# Mutating an antibody Fv against a Pseudogulbenkiania RsaL-like HTH domain-containing protein

Target sequence: MSDQHQHRRTLFVAGDMRALRRSMGLNQADFWGAVSITQSAGSRYESGRRTPQPILELVRLIHVEGIKLAQLQREHVLEEMREAA

Starting Fv: VH: DVQLQESGPSLVKPSQTLSLTCSVTGDSITGDSWSWIRKFPGNRLEYMGYVRHDGDTYYNPSLKSRISITRDTSKNQYYLDLNSVTTEDTATYYCANYGGEYWGQGTLVTVSA VL: DIVLTQSPATLSVTPGNSVSLSCRASQSVSDDLHWYQQKSHESPRLLIKFASQLESGIPSRFSGSGSGTDFTLSINSVETEDFGMYFCQQSLGKLVTFGGGTKLEIK

In silico complex, binder last:
Amino acid sequence: MSDQHQHRRTLFVAGDMRALRRSMGLNQADFWGAVSITQSAGSRYESGRRTPQPILELVRLIHVEGIKLAQLQREHVLEEMREAA
Amino acid sequence: DVQLQESGPSLVKPSQTLSLTCSVTGDSITGDSWSWIRKFPGNRLEYMGYVRHDGDTYYNPSLKSRISITRDTSKNQYYLDLNSVTTEDTATYYCANYGGEYWGQGTLVTVSA
Amino acid sequence: DIVLTQSPATLSVTPGNSVSLSCRASQSVSDDLHWYQQKSHESPRLLIKFASQLESGIPSRFSGSGSGTDFTLSINSVETEDFGMYFCQQSLGKLVTFGGGTKLEIK
């Protein structure tokens, strides 16, 4: 695990989404857009608004752990859901 | 339609504790972070401190020995206590959310002997 | 402590003209710089957050620019309702501070 990734985890655990975003060199539209959140909603989260837990988990997976959503195949997930039914 | 309303005494004697309440409607106080700000005569604003949505507090160092910000989530209220006041604490006191989108109307508190 | 120095202290302007208000930070605050307006007998009103983001409901004649230590609030074609006090505020880290204010008054 790189020092950069450890730093991101530290900022995330502290709940400092603004510092996390800045450590990555991203503007609000890009950072929050990656987790399907509008720039205006992200601005509120960075200004003391409580970030809902599902959004926090997406921030963790995508920005801290580096999971690439665009590389995932939607069809694989849908097939697993049908087989489990 | 989030609304904030300050309440408390308008006159406090030196050495006493100034206690104010902010009543919040239109949203839960656990969904945001909440501040106290005051404006002195002469139009100087001072940020006093805030309580985070998770309950942690942060205070202006110049006030740290005298200030307490608390909340009661069941009443959807948060509070300012400022101990050992002097005439220099005479100001208009505002409650606001941390991001500054919503403010109370302000309440003038005079500290006089 | 991060000190915010606003200049000028007072700015007289004829309605219809444009103005710029300066806020300088004693150390970098990145883009954690916000602008408020306060008219007589009113509560402060957020105009600009994060240096350049216009708050919902604020007229587009207001705009903000800058990063680091040097920030500007611009008002294009000042209207009579714009007169009053303007404050910058920084929120980098835990210590939040305000500038001393600029009074915008009619010339």

The site on this RsaL-like protein was rich in arginine. It comprised R18, R22, Q28, Q39, S43, R44, E46 and S47 in helices, plus loop residues G48, R49 and R50. The antibody's heavy chain (HC) initially covered target S47 through R50, while its light chain (LC) faced the helices, including target R18 and R22.

Antibody residues carry an HC or LC label, and numbering runs sequentially along each chain. Every structure and binding outcome here was predicted by computation, not measured.

## 1. HC D32->Q

HC D32, in CDR-H1, lay against target R49 and formed a salt bridge with it. Replacing it with glutamine was disfavored by the calculation relative to the starting design. No reliable pose emerged. Glutamine is polar but neutral and longer, so the loss of charge pairing was a likely cause.

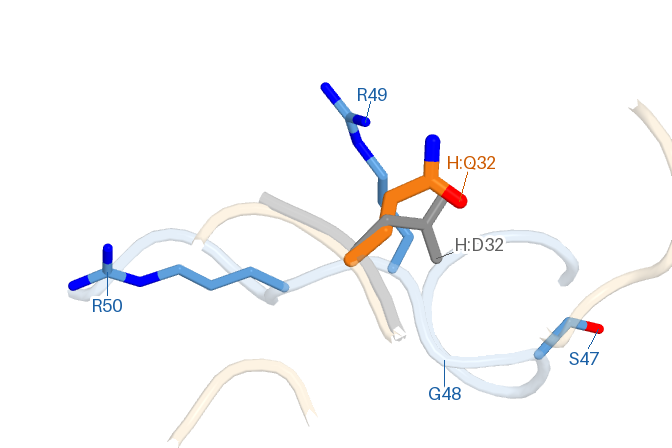
HC D32->Q overlaid on the earlier pose near target G48, R49 and R50, with the old side chain gray, the new one orange and the target blue. Only one of the repeated predictions is pictured each time, with dashes for its possible hydrogen bonds; the text goes by what most predictions agree on, which may be fewer bonds.

## 2. HC D32->A

Alanine replaced the same aspartate, the partner of target R49. The predicted loss was large, and the starting Fv remained the working design. The variant could not be placed with confidence, probably because a methyl group supplies no charge and little surface for an arginine to rest on.

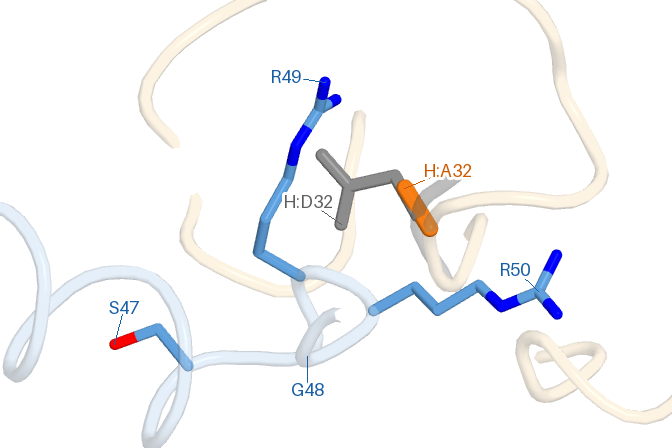
HC D32->A superimposed on the earlier pose, beside target S47 through R50.

## 3. HC E101->Y and LC S30->R

HC E101 in CDR-H3, which only grazed target R44, became tyrosine. LC S30 in CDR-L1, hydrogen-bonded to target R22, became arginine. Together they were predicted to boost binding, and both entered the working design.

HC Y101 packed against target R44, and framework residue LC K49 gained a hydrogen bond to target S47. LC R30 rested on target R22 despite their like charges. An aromatic ring can suit arginine's flat guanidinium group, but this design did not separate the mutations' contributions.

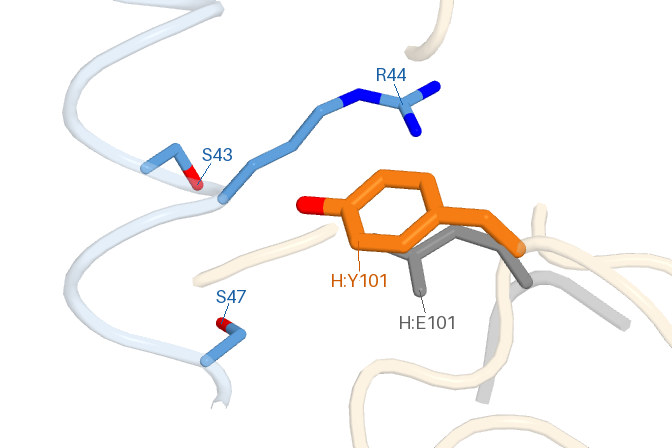
HC E101->Y with target S43, R44 and S47.

## 4. LC R30->E and LC D31->E

Glutamates replaced two CDR-L1 neighbors: LC R30, which leaned on target R22, and LC D31, which salt-bridged it. The pair was expected to reduce affinity and was dropped. Both glutamates formed salt bridges with target R22, and LC E30 also packed against it. The charge match looked better, so the contacts did not explain the result.

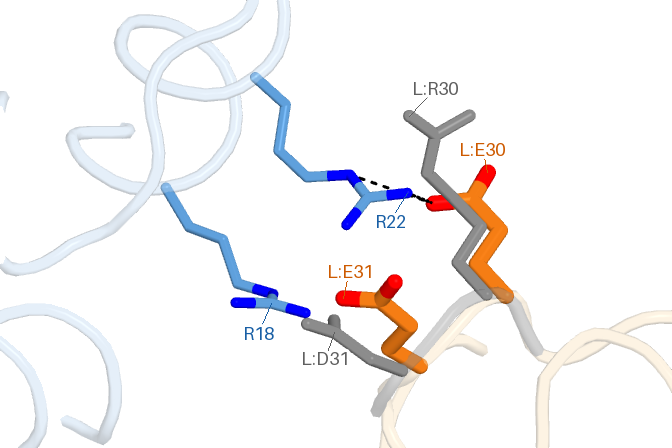
LC R30->E and LC D31->E with target R18 and R22.

## 5. HC Y101->Q

The tyrosine lying against target R44 was changed to glutamine. The calculation strongly disfavored this design and gave no dependable pose. A flexible, neutral amide presumably offered target R44 neither tyrosine's broad surface nor an opposite charge.

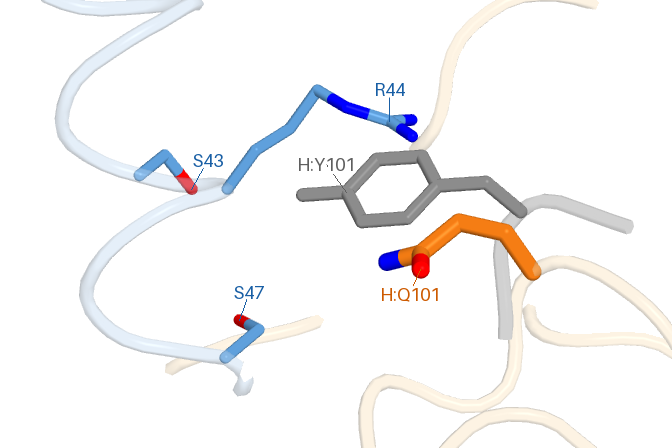
HC Y101->Q near target S43, R44 and S47.

## 6. HC D32->Q

Glutamine again replaced the aspartate paired with target R49, now in the presence of HC Y101 and LC R30. It was predicted to diminish binding sharply, and the binding mode was uncertain. The mutations adopted elsewhere apparently could not make up for this salt bridge.

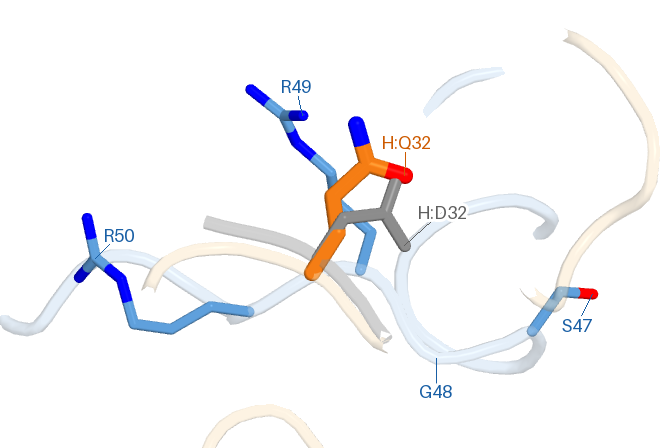
HC D32->Q laid over the earlier pose, with target S47 through R50.

## 7. HC D32->W and LC D32->Y

Aromatic residues replaced an aspartate in each chain. HC D32 had paired with target R49, while LC D32 in CDR-L1 had packed against target R18 and salt-bridged both R18 and R22. A large predicted loss followed, with no trustworthy pose. Lost charge, added bulk or both could have been responsible, at either position.

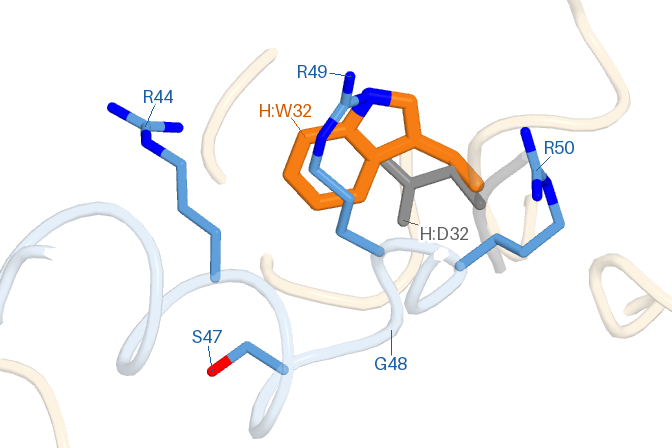
HC D32->W with target R44 and S47 through R50.

## 8. HC D32->S and LC F50->Y

Serine replaced HC D32, the partner of target R49. Tyrosine replaced LC F50 in CDR-L2, which sat against target Q28 and S43. Affinity was expected to fall steeply, and the complex could not be modelled reliably. Given the earlier single mutations, removing HC D32 may have been enough, leaving the effect of LC Y50 unknown.

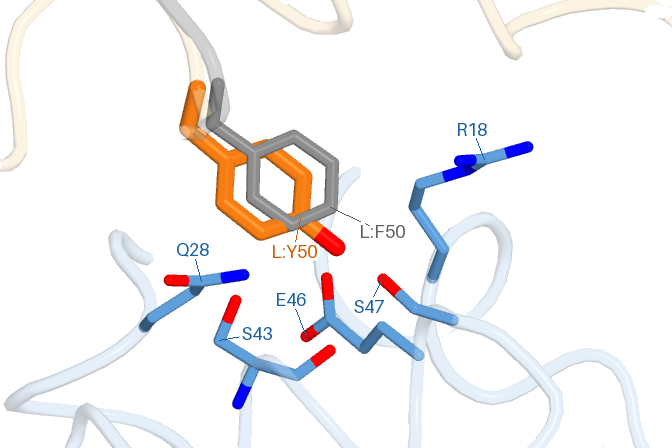
LC F50->Y overlaid on the earlier pose, among target R18, Q28, S43, E46 and S47.

## 9. LC E55->Q

LC E55 in CDR-L2, which had no consistent contact with the target, became glutamine. This was a predicted gain, and LC Q55 joined HC Y101 and LC R30 in the working design.

The glutamine made no consistent target contact either, so direct interactions offered no explanation. Removing a charge while keeping the shape might have changed local electrostatics or loop positioning, but that was speculative.

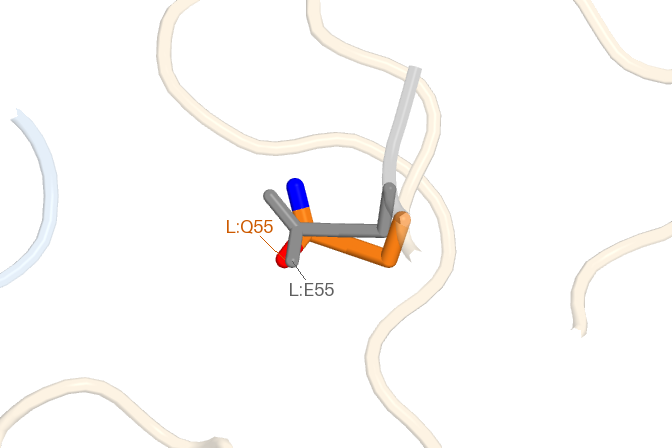
LC E55->Q, with no target residue near enough to be drawn.

## 10. LC D32->T

Threonine replaced the aspartate that bridged target R18 and R22. The mutation was expected to reduce affinity greatly, and no convincing pose was found. A neutral, beta-branched side chain probably could not stand in for a carboxylate shared between arginines. Unlike design 7, this tied the predicted loss to LC position 32 alone.

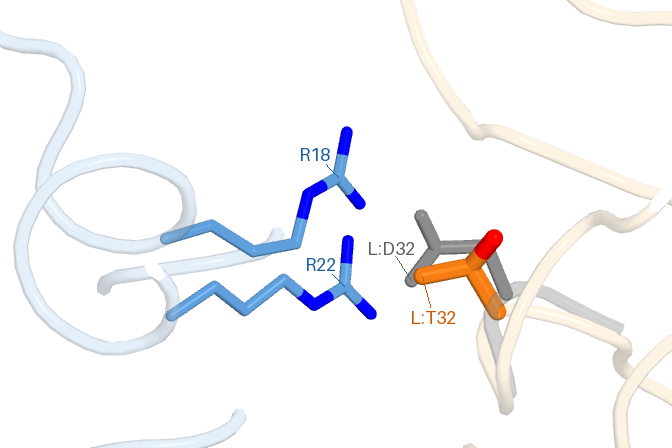
LC D32->T superimposed on the earlier pose, beside target R18 and R22.

## 11. HC S33->N

HC S33 in CDR-H1 became asparagine. The serine had nestled against target G48, hydrogen-bonding to its backbone through both its own backbone and its side chain. Predicted binding was about unchanged, and the working design kept serine.

The pose changed, however, and HC N33 merely brushed target R22. The tie therefore did not show that asparagine could do serine's job at the target loop.

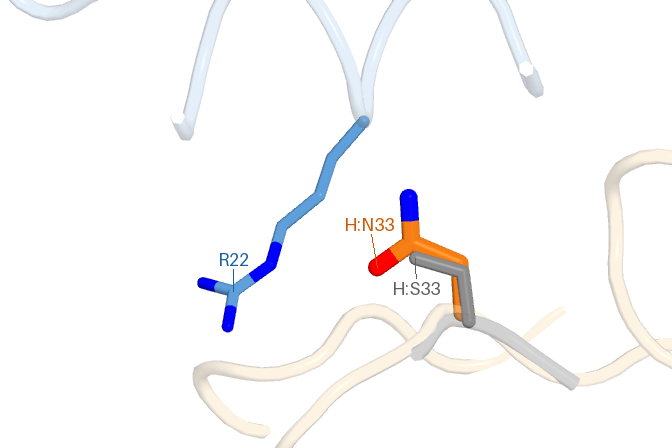
HC S33->N near target R22, with the old binder laid onto the new pose.

## 12. HC Y101->H and LC D32->I

Histidine replaced HC Y101, which rested on target R44, and isoleucine replaced LC D32, which paired with target R18 and R22. The combination was heavily disfavored by the calculation, and its placement was unresolved. Putting a hydrocarbon between positive charges plausibly hurt, consistent with design 10. The histidine's share could not be separated.

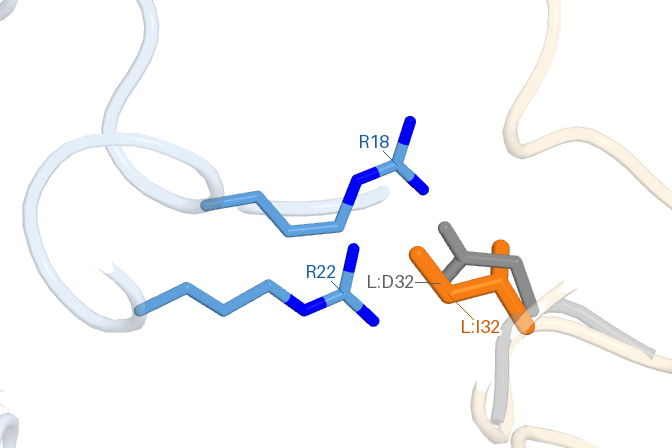
LC D32->I overlaid on the earlier pose, with target R18 and R22.

## 13. HC G31->N and LC F50->V

HC G31 in CDR-H1, whose backbone hydrogen-bonded to target R49 and R50, became asparagine. LC F50, then packed against target S43, became valine. The result was a predicted loss, and neither mutation was kept.

HC N31 retained the backbone bond to target R50 and added a side-chain bond to it, but no longer bonded to target R49. LC V50 only skimmed target R18. Hydrogen bonds from LC Q53 to target S43 and from the LC S91 backbone to target R18 also disappeared. Removing the ring may have loosened the LC side of the interface, although neither mutation was tested alone.

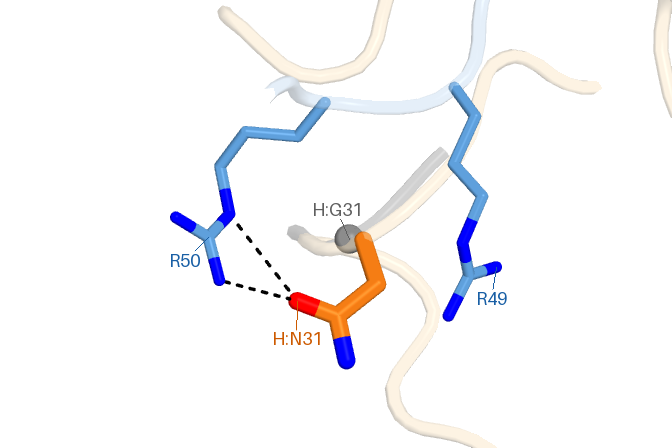
HC G31->N with target R49 and R50.

## 14. HC Y101->F

This mutation removed just the hydroxyl from the ring lying on target R44. It was predicted to diminish binding severely, and no reliable pose remained. An aromatic ring alone was evidently insufficient. The hydroxyl's polarity may have mattered, but HC Y101 had shown no hydrogen bond to the target that would explain so large an effect.

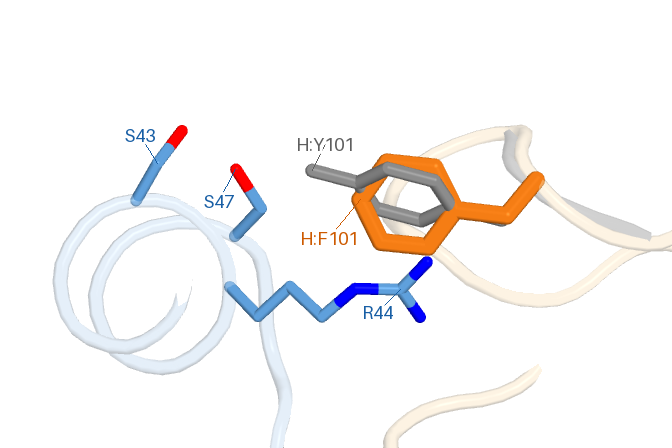
HC Y101->F laid over the earlier pose, near target S43, R44 and S47.

## 15. HC G31->Q and HC D56->N

Glutamine replaced HC G31, whose backbone bonded to target R49 and R50. Asparagine replaced HC D56 in CDR-H2, which had no persistent target contact. The calculation favored this pair, and both were carried into the working design.

HC Q31 kept only the backbone bond to target R50, and HC N56 still had no persistent contact. No new interaction accounted for the predicted gain. An effect on loop flexibility or charge was possible, but neither mutation could be credited individually.

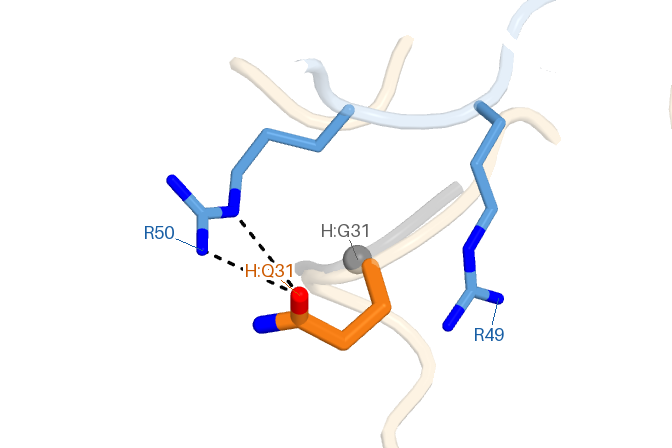
HC G31->Q beside target R49 and R50.

## 16. HC Q31->S and HC Y101->D

HC Q31, backbone-bonded to target R50, became serine, while HC Y101, packed against target R44, became aspartate. The mutations were expected to reduce affinity and were not adopted.

HC D101 salt-bridged target R44, and the HC S31 backbone bonded to target R49 and R50. HC T30 gained a backbone hydrogen bond to target R50, while LC F50 traded its contact with target Q28 for R18. Charge pairing may have preserved a pose without matching what tyrosine provided, though the serine could also have contributed. As in design 4, a new salt bridge did not ensure a predicted gain.

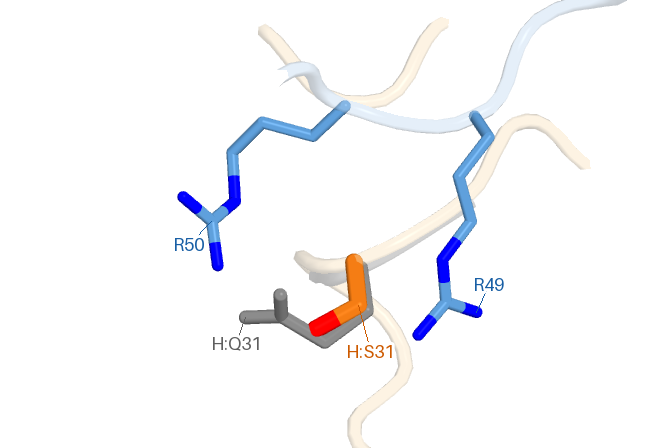
HC Q31->S with target R49 and R50.

## 17. HC D32->H and LC F50->L

Histidine replaced HC D32, salt-bridged to target R49, and leucine replaced LC F50, which touched target Q28 and S43. The predicted loss was large, with no credible pose. Histidine cannot supply aspartate's negative charge, which was a likely cause. Losing the flat LC ring may have added to it.

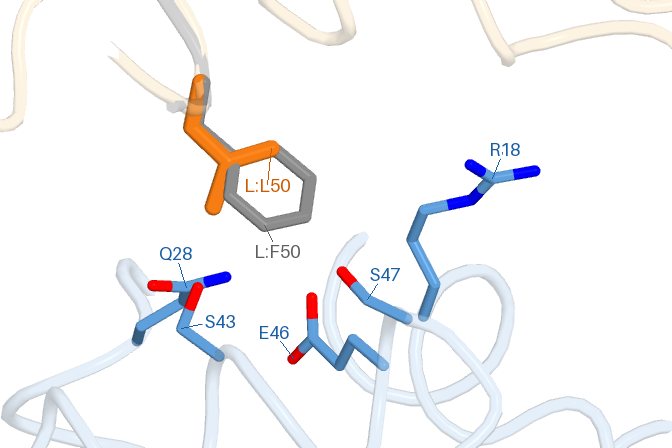
LC F50->L superimposed on the earlier pose, among target R18, Q28, S43, E46 and S47.

## 18. HC D27->N and HC D32->N

Both CDR-H1 aspartates that salt-bridged target R49 became asparagine. This design was strongly disfavored by the calculation. The Fv adopted a different pose, in which HC N27 had no stable contact and HC N32 only grazed target R22 and S23. Because asparagine is close to aspartate in size, the result suggested that negative charge helped hold this loop at target R49.

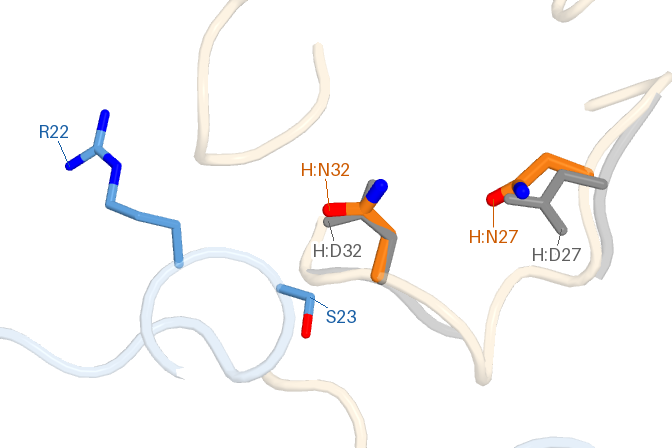
HC D27->N and HC D32->N with target R22 and S23, the old binder laid onto the new pose.

## The resulting Fv and what the predictions favored

Design 15 was the best overall: VH: DVQLQESGPSLVKPSQTLSLTCSVTGDSITQDSWSWIRKFPGNRLEYMGYVRHDGNTYYNPSLKSRISITRDTSKNQYYLDLNSVTTEDTATYYCANYGGYYWGQGTLVTVSA VL: DIVLTQSPATLSVTPGNSVSLSCRASQSVRDDLHWYQQKSHESPRLLIKFASQLQSGIPSRFSGSGSGTDFTLSINSVETEDFGMYFCQQSLGKLVTFGGGTKLEIK

It carried HC G31->Q, HC D56->N, HC E101->Y, LC S30->R and LC E55->Q. Its predicted gain over the start was large, and its interface was modelled with confidence. That interface also included hydrogen bonds from HC Y102 to target R44 and from the LC L92 backbone to target R18.

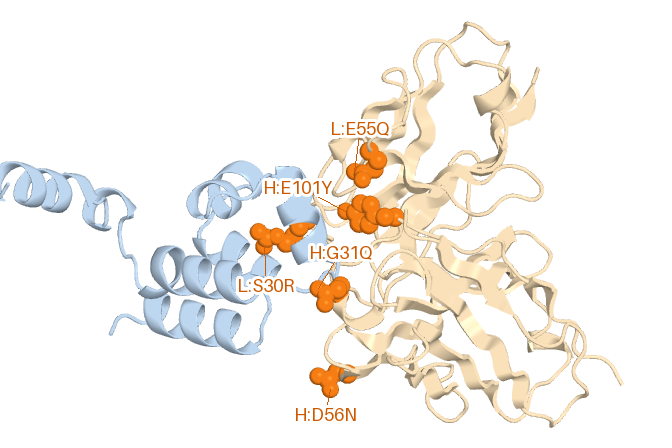
The whole final complex, with the target pale blue, the Fv pale orange and side chains that differ from the start as orange spheres.

Above all, the predictions favored keeping two aspartates: HC D32 against target R49, where HC D27 accompanied it, and LC D32 between target R18 and R22. At target R44 they favored HC Y101, for which neither phenylalanine nor glutamine could substitute.

Around these anchors, small HC S33 fitted against target G48, and the backbones of HC Q31 and HC G99 bonded to target R50 and S47, respectively. Aromatic LC F50 and polar LC Q53 covered target Q28 and S43, although LC F50 was never mutated alone. Neutral LC Q55 was preferred to glutamate, whereas HC Q31, HC N56 and LC R30 were supported only as members of pairs.

The predictions argued against neutralizing either anchoring aspartate, replacing HC Y101 and, more tentatively, shrinking LC F50. They also gave no support to placing an acid opposite every target arginine, since the designs that added salt bridges to target R22 or R44 were both predicted losses.